The target is a recombinase family protein from Streptomyces: MRQSTARRTQSWMDRERADHARLYPHEVRIEVDPYGPLGAARRENLDRVVAQVRARGRNPRVCLYAPSFDGQVPRASLESAANYAERQSWQVGPQQFYTDPSGATAPQDRPGWSLVRQQVRAGFADGVVVITADVVSRQAAQYREELDWFEEHHGFIALVVSEPVTGLA

The starting design is a 69-residue minibinder: SRALEEILEQLEAVPVTPAQEAIKAHIRGKIRALIREGPSPELGESIRMLRNLLWGFRQLVAEEQREAQ

Backbone model:
């Protein structure tokens, strides 16, 4: 049996954390979540880029990215990403979707991800939509490197399924 | 692992619209791939990430439900 361990008017994130602790007092988690700051940084950069693009009188343009399995185009995942972009009033350019075989390769070693970065660097895309953060990398250090890269090139990463607000897992 | 099976059960219990089913299937696929792979040194980190995804998915479903009200 796993030990369920070891205790405001602020943001809705603080309210969510308090509600969880109140409902599940035996599951108190105090540990600093290494992924919490990455989620906040991602959202802050996304908001900044979207605001800048809209201030110039247009809606953001995005690429779609999803891993492929068995060499098959990941149509359901790409459609979910496209639907997410549509709900945000973001444009997806014709054939602006990219894939790589699913696996453990680092982002810099993936041809499809490299094409996404190329579109952002060239200014053809303001960002990329993926379903979940682990599509970029399951390693926090690699994910942070990609977030920094996108910020430096004035682009964003959007997640259909966003990060936890407080890191209370 | 038992943790992965528990996460899968919790995921399947989330009520979804047809549009949300594709996202559920995406997460289901990740869980099942890890179950097939079996134990690994990275499994603990993967379980933590999946719990975060499940939490985020519940938030997405709840938020879209409120918007539909």

Every structure, gain, loss and neutral effect described here is estimated by computation rather than measured.

## I23P and K30M

In the binder's second helix, I23 rests against target V160, and K30 forms a salt bridge with target D134. What do I23P and K30M do?

They are predicted to impair binding, and the start remains the running best. No reliable complex emerges. Proline may disrupt the helix, and methionine cannot keep the salt bridge, so either could be responsible.

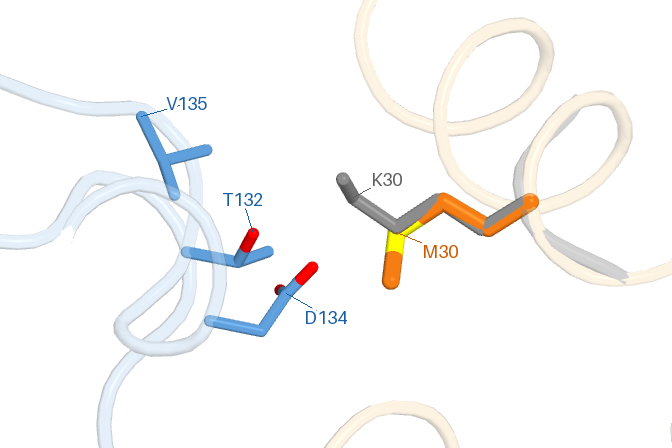
K30M overlaid on the earlier pose, with the old side chain gray, the new one orange, and target T132, D134 and V135 blue. The close-ups each come from a single predicted structure, whose polar contacts are dashed; some don't hold up in repeat predictions, and the text doesn't count them.

## G56Y and E64F

In the binder's third helix, G56 grazes target V161 and S162, while E64 pairs with target R87. How do two aromatic changes, G56Y and E64F, fare?

The calculation disfavors them and cannot place the binder with confidence. Tyrosine may crowd the space glycine leaves, and phenylalanine gives up a charge pair.

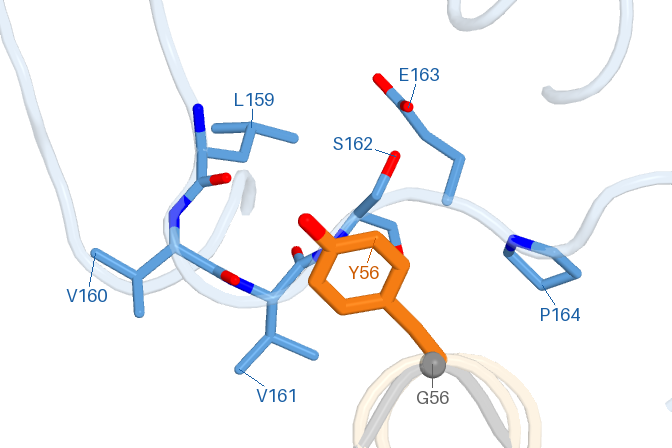
G56Y overlaid on the earlier pose, beside target V161, S162 and P164.

## Q59M

Binder Q59, in the third helix, has no stable contact with the target. Does Q59M matter?

It is predicted to be neutral and is not kept. The pose shifts, but methionine finds no lasting partner either.

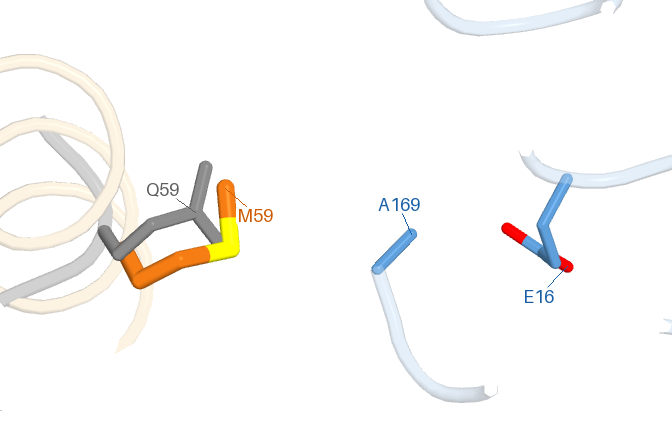
Q59M with target E16 and A169.

## A33Q and W55R

Binder A33, in the second helix, lacks a steady partner, while W55, in the third, lies against target P164. What follows from A33Q and W55R?

A large predicted gain makes this variant the running best. Q33 brushes target F69, S102 and G103, and R55 keeps the P164 contact. Binder Q59 now also meets P164 and hydrogen-bonds to the backbone of target V165. A closer fit along that loop may contribute, though neither change can be credited alone.

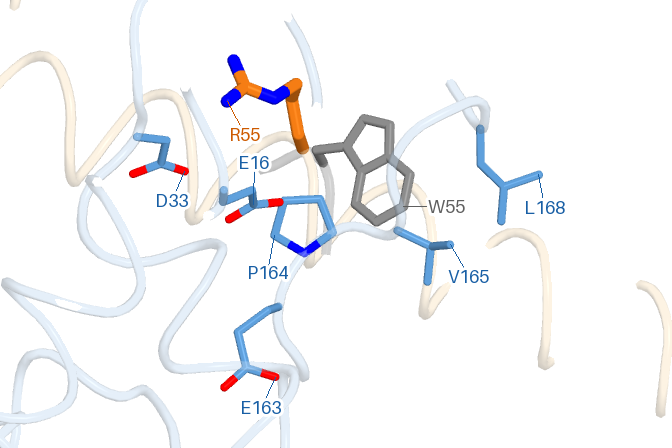
W55R with target E163, P164, V165 and L168.

## E37W and E45D

Binder E37, in the second helix, forms a salt bridge with target R138, and E45, in the third, skims target R138 and A140. What happens with E37W and E45D?

The predicted loss is large. W37 leans on target G103 in place of the salt bridge, D45 holds no steady contact, and binder N52 loses its packing against target P164. Removing the charge pair is a plausible part of the cost.

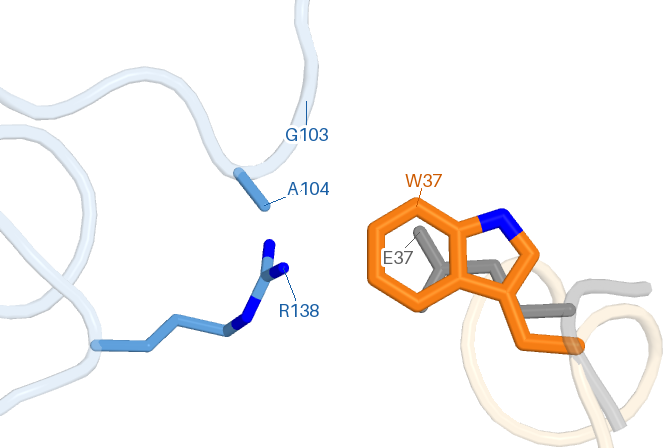
E37W with target G103, A104 and R138.

## R48H and E64Q

Along the binder's third helix, R48 just reaches target E31, and E64 pairs with target R87. Do R48H and E64Q shift the balance?

Predicted binding is about the same, so neither is kept. H48 hydrogen-bonds to target D33, binder Q59 settles against target V165, and Q64 only grazes R87. The new contacts may offset the lost salt bridge, or none may matter much.

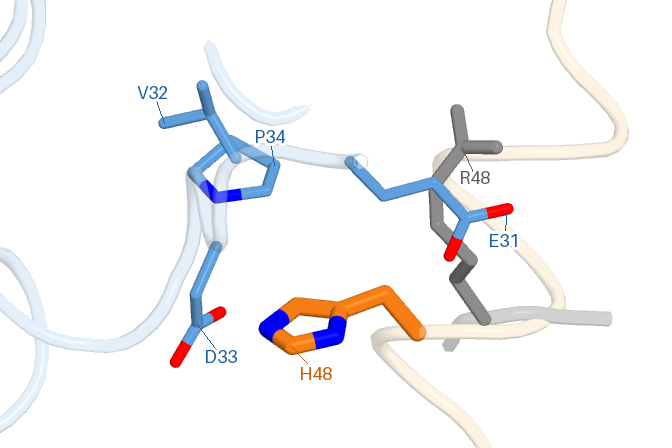
R48H with target E31 and D33.

## Q33M

Binder Q33 lightly touches target loop residues F69, S102 and G103. How does the nonpolar side chain of Q33M compare?

The calculation has no clear preference, and glutamine stays. M33 brushes target R138, and binder M49 gains contact with target Y35. In this pose, position 33 seems only loosely engaged.

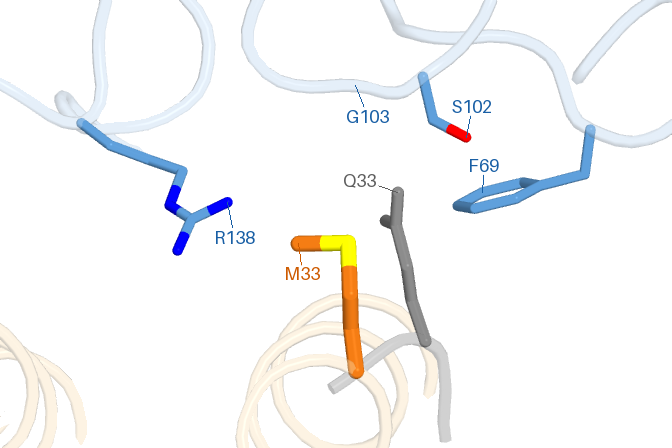
Q33M with target F69, S102, G103 and R138.

## E37S

The single change E37S shortens the binder side chain that pairs with target R138. What is the effect?

It is predicted to be deleterious. Serine makes no stable contact, which suggests that glutamate's reach and negative charge suit this arginine, consistent with the earlier tryptophan variant.

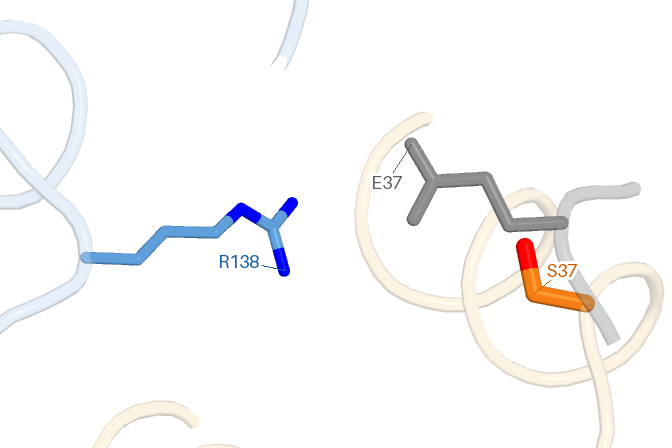
E37S with target R138.

## M49D and N52H

In the binder's third helix, M49 lies against target D134, while N52 hydrogen-bonds to target D33 and touches P164. Where do M49D and N52H lead?

They lead to a predicted loss. D49 meets target Y35 but sits near the negative charge of D33. H52 retains only packing against D33, and binder L53 picks up target V161. Repulsion between the aspartates is a likely cost, although this variant does not separate the changes.

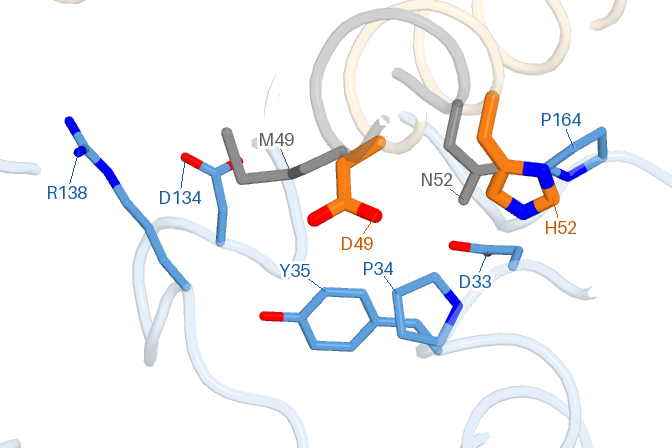
M49D and N52H with target D33, Y35, D134 and P164.

## I23L and H26Y

In the binder's second helix, I23 contacts target V160, and H26 nestles against target P67 and I131 while hydrogen-bonding to T132. What comes of I23L and H26Y?

They are strongly disfavored by the calculation, which yields no dependable pose. Tyrosine may be too long to reproduce histidine's hydrogen bond, and leucine's different branching could also disturb the fit.

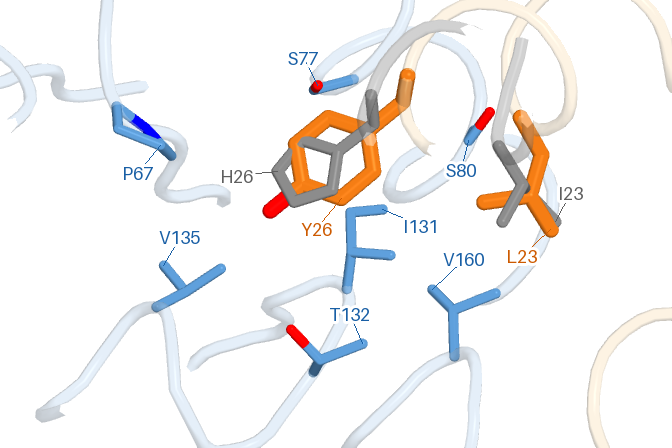
I23L and H26Y with target P67, I131, T132 and V160.

## L34V and N52H

Binder L34, in the second helix, scarcely reaches target R138, and N52 contacts target D33 and P164. What if N52H is paired with L34V?

This combination is predicted to improve binding and becomes the running best. V34 rests on R138, while H52 hydrogen-bonds to D33 and touches target Y35, E163 and P164. Binder H26, E45 and M49 gain contacts with target T132, A140 and Y35, respectively, though binder E64 loses its salt bridge.

The ring's broader contact may help, but valine's share is unknown. M49D now looks the likelier cause of the earlier loss with N52H.

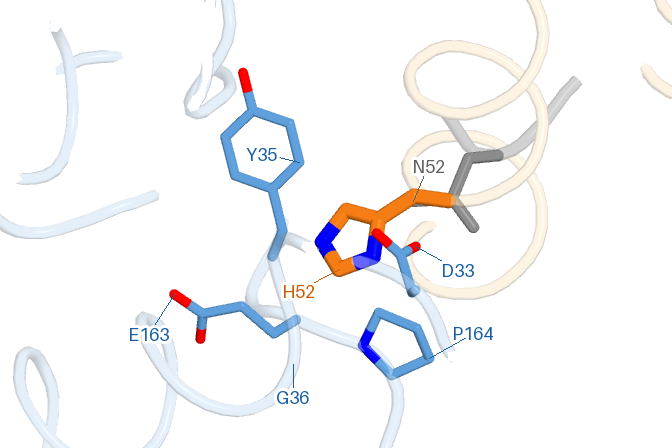
N52H with target D33, Y35, E163 and P164.

## L53V

Binder L53, in the third helix, sits against target T132 and D134. What does trimming it with L53V do?

The change is predicted to be beneficial and joins the running best. V53 keeps only T132, but binder A22, H26 and I27 gain packing against target A76, P67 and T132, respectively. A smaller side chain here probably lets the neighboring helix settle closer.

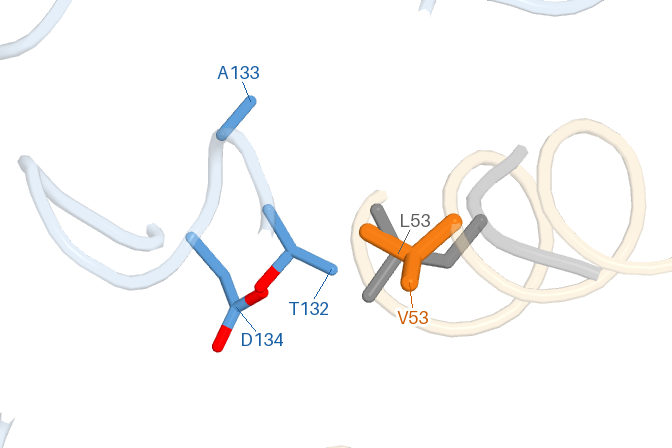
L53V with target T132, A133 and D134.

## V53Y and G56M

Binder V53 touches target T132, and G56 skims target V161, S162 and P164. How does this surface respond to V53Y and G56M?

The result is a large predicted loss, with no trustworthy placement of the binder. Crowding is plausible, since valine outranks leucine at 53 and both variants that enlarge 56 are disfavored.

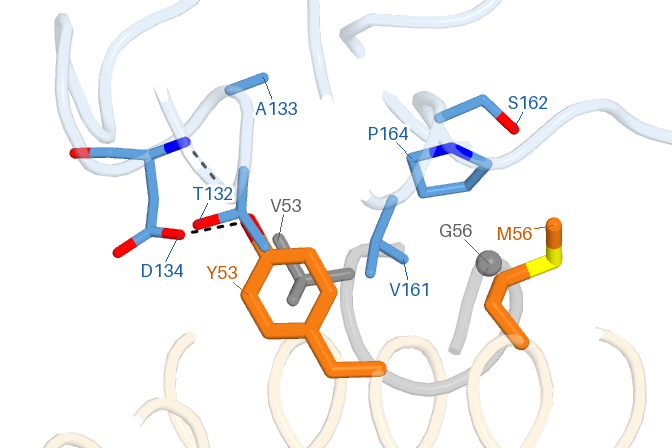
V53Y and G56M with target T132, V161, S162 and P164.

## A22I

Binder A22, in the second helix, contacts A76 in a target helix. Does the added bulk of A22I make a difference?

Its predicted effect is neutral, and alanine stays. Isoleucine touches the same residue, apparently finding room but no additional partner.

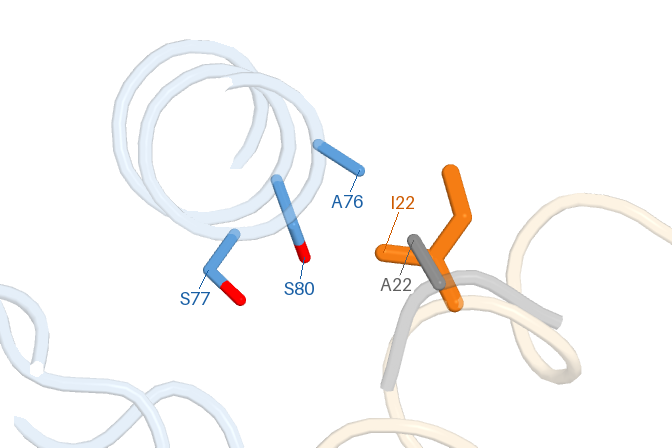
A22I with target A76, S77 and S80.

## I27W and R55V

Binder I27, in the second helix, lies against target T132, and R55 against target P164. What should we expect from I27W and R55V?

They are predicted to impair binding severely, and the bound arrangement is uncertain. Tryptophan may not fit beside T132, while valine may be too short to reach P164.

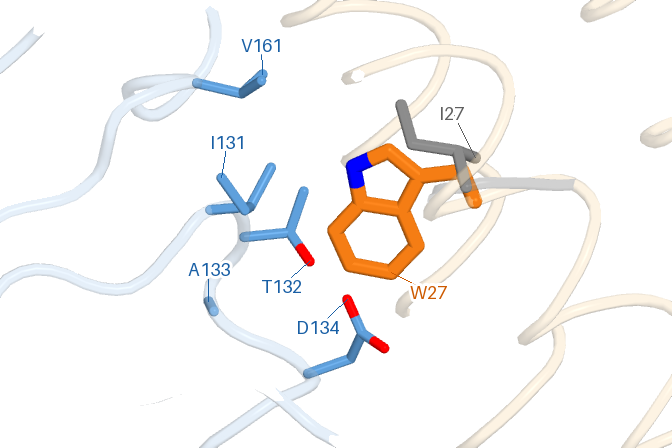
I27W overlaid on the earlier pose, near target I131, T132 and V161.

## R32Q and H52R

Binder R32, in the second helix, has no steady target partner, while H52 contacts target Y35 and P164. How do R32Q and H52R compare?

Predicted binding hardly moves, so the running best stands. Q32 remains unengaged, and R52 keeps both contacts while adding a salt bridge to target D33. Binder E42 and Q59 also gain packing against target Q139 and V165. These added contacts do not explain the neutral result.

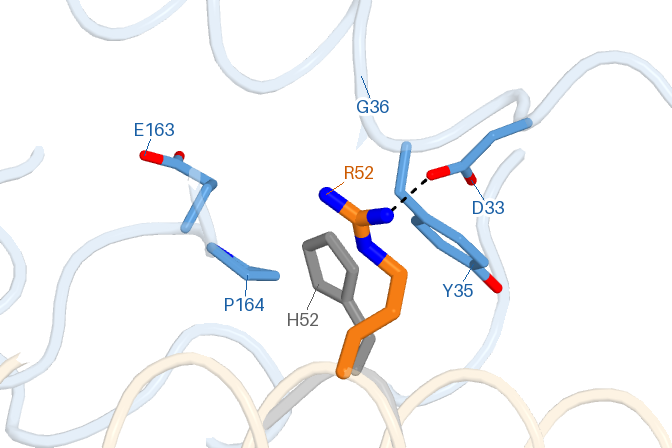
H52R with target D33, Y35 and P164.

## H26F and Q33A

Binder H26 touches target P67 and I131 and hydrogen-bonds to T132, while Q33 now hydrogen-bonds to target S102. What happens when H26F and Q33A make both nonpolar?

The variant is predicted to be deleterious. F26 contacts target P67, F69, S77, I131 and V135, but A33 only grazes target F69 and S102. Binder A22 and I23 lose their packing, and K30 its hydrogen bond to S102. The ring's new contacts apparently cannot repay these losses and the missing hydrogen bonds at 26 and 33.

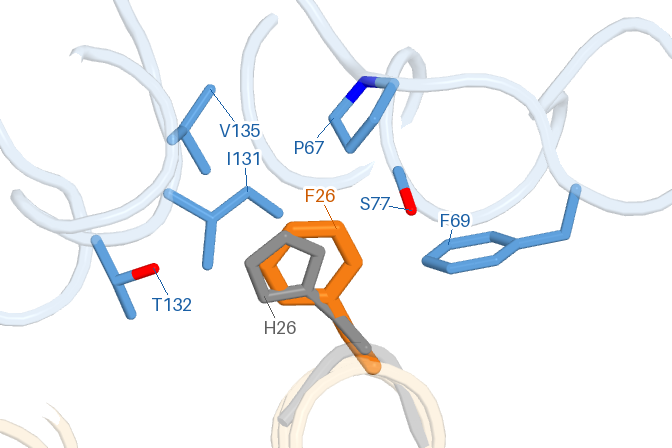
H26F with target P67, F69, S77, I131, T132 and V135.

## What does this target want?

The overall best design carries A33Q, L34V, N52H, L53V and W55R, a large predicted gain over the start with a confidently modelled interface.

Its sequence is: SRALEEILEQLEAVPVTPAQEAIKAHIRGKIRQVIREGPSPELGESIRMLRHVLRGFRQLVAEEQREAQ

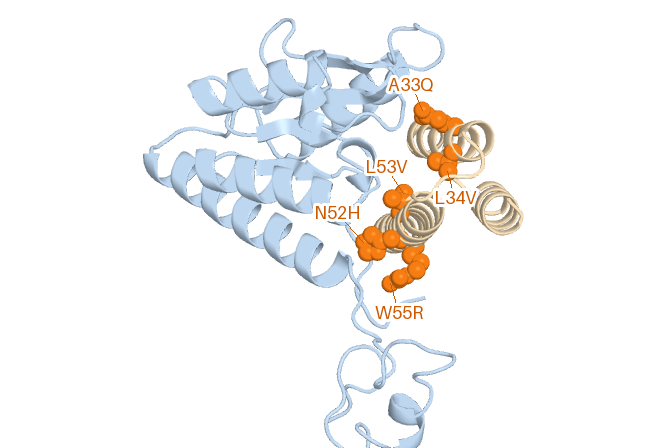
The final complex, with the target pale blue, the binder pale orange and side chains that differ from the start as orange spheres.

On the binder's second helix, the predictions favor aliphatic side chains at 23, 27 and 34, against target V160, T132 and R138. Around them lie matched polar groups: histidine at 26 for target T132, lysine at 30 for D134, glutamine at 33 for S102 and glutamate at 37 for R138. Of these preferences, only glutamate's is supported by a single change.

On the third helix, they favor compact residues, valine at 53 and glycine at 56. Binder M49 supplies an uncharged surface for target Y35, A133 and D134, and histidine or arginine at 52 suits target Y35 and P164. Binder R55, F57 and Q59 line the target loop from V161 to L168, while binder E45 and S46 hydrogen-bond to target A140 and R138.

The calculation disfavors variants with proline at binder position 23, larger aromatic rings at 26, added bulk at 27, 53 or 56, a negative charge at 49, or no acid at 37. Most of these warnings come from paired changes, so the cost of each alone remains an inference.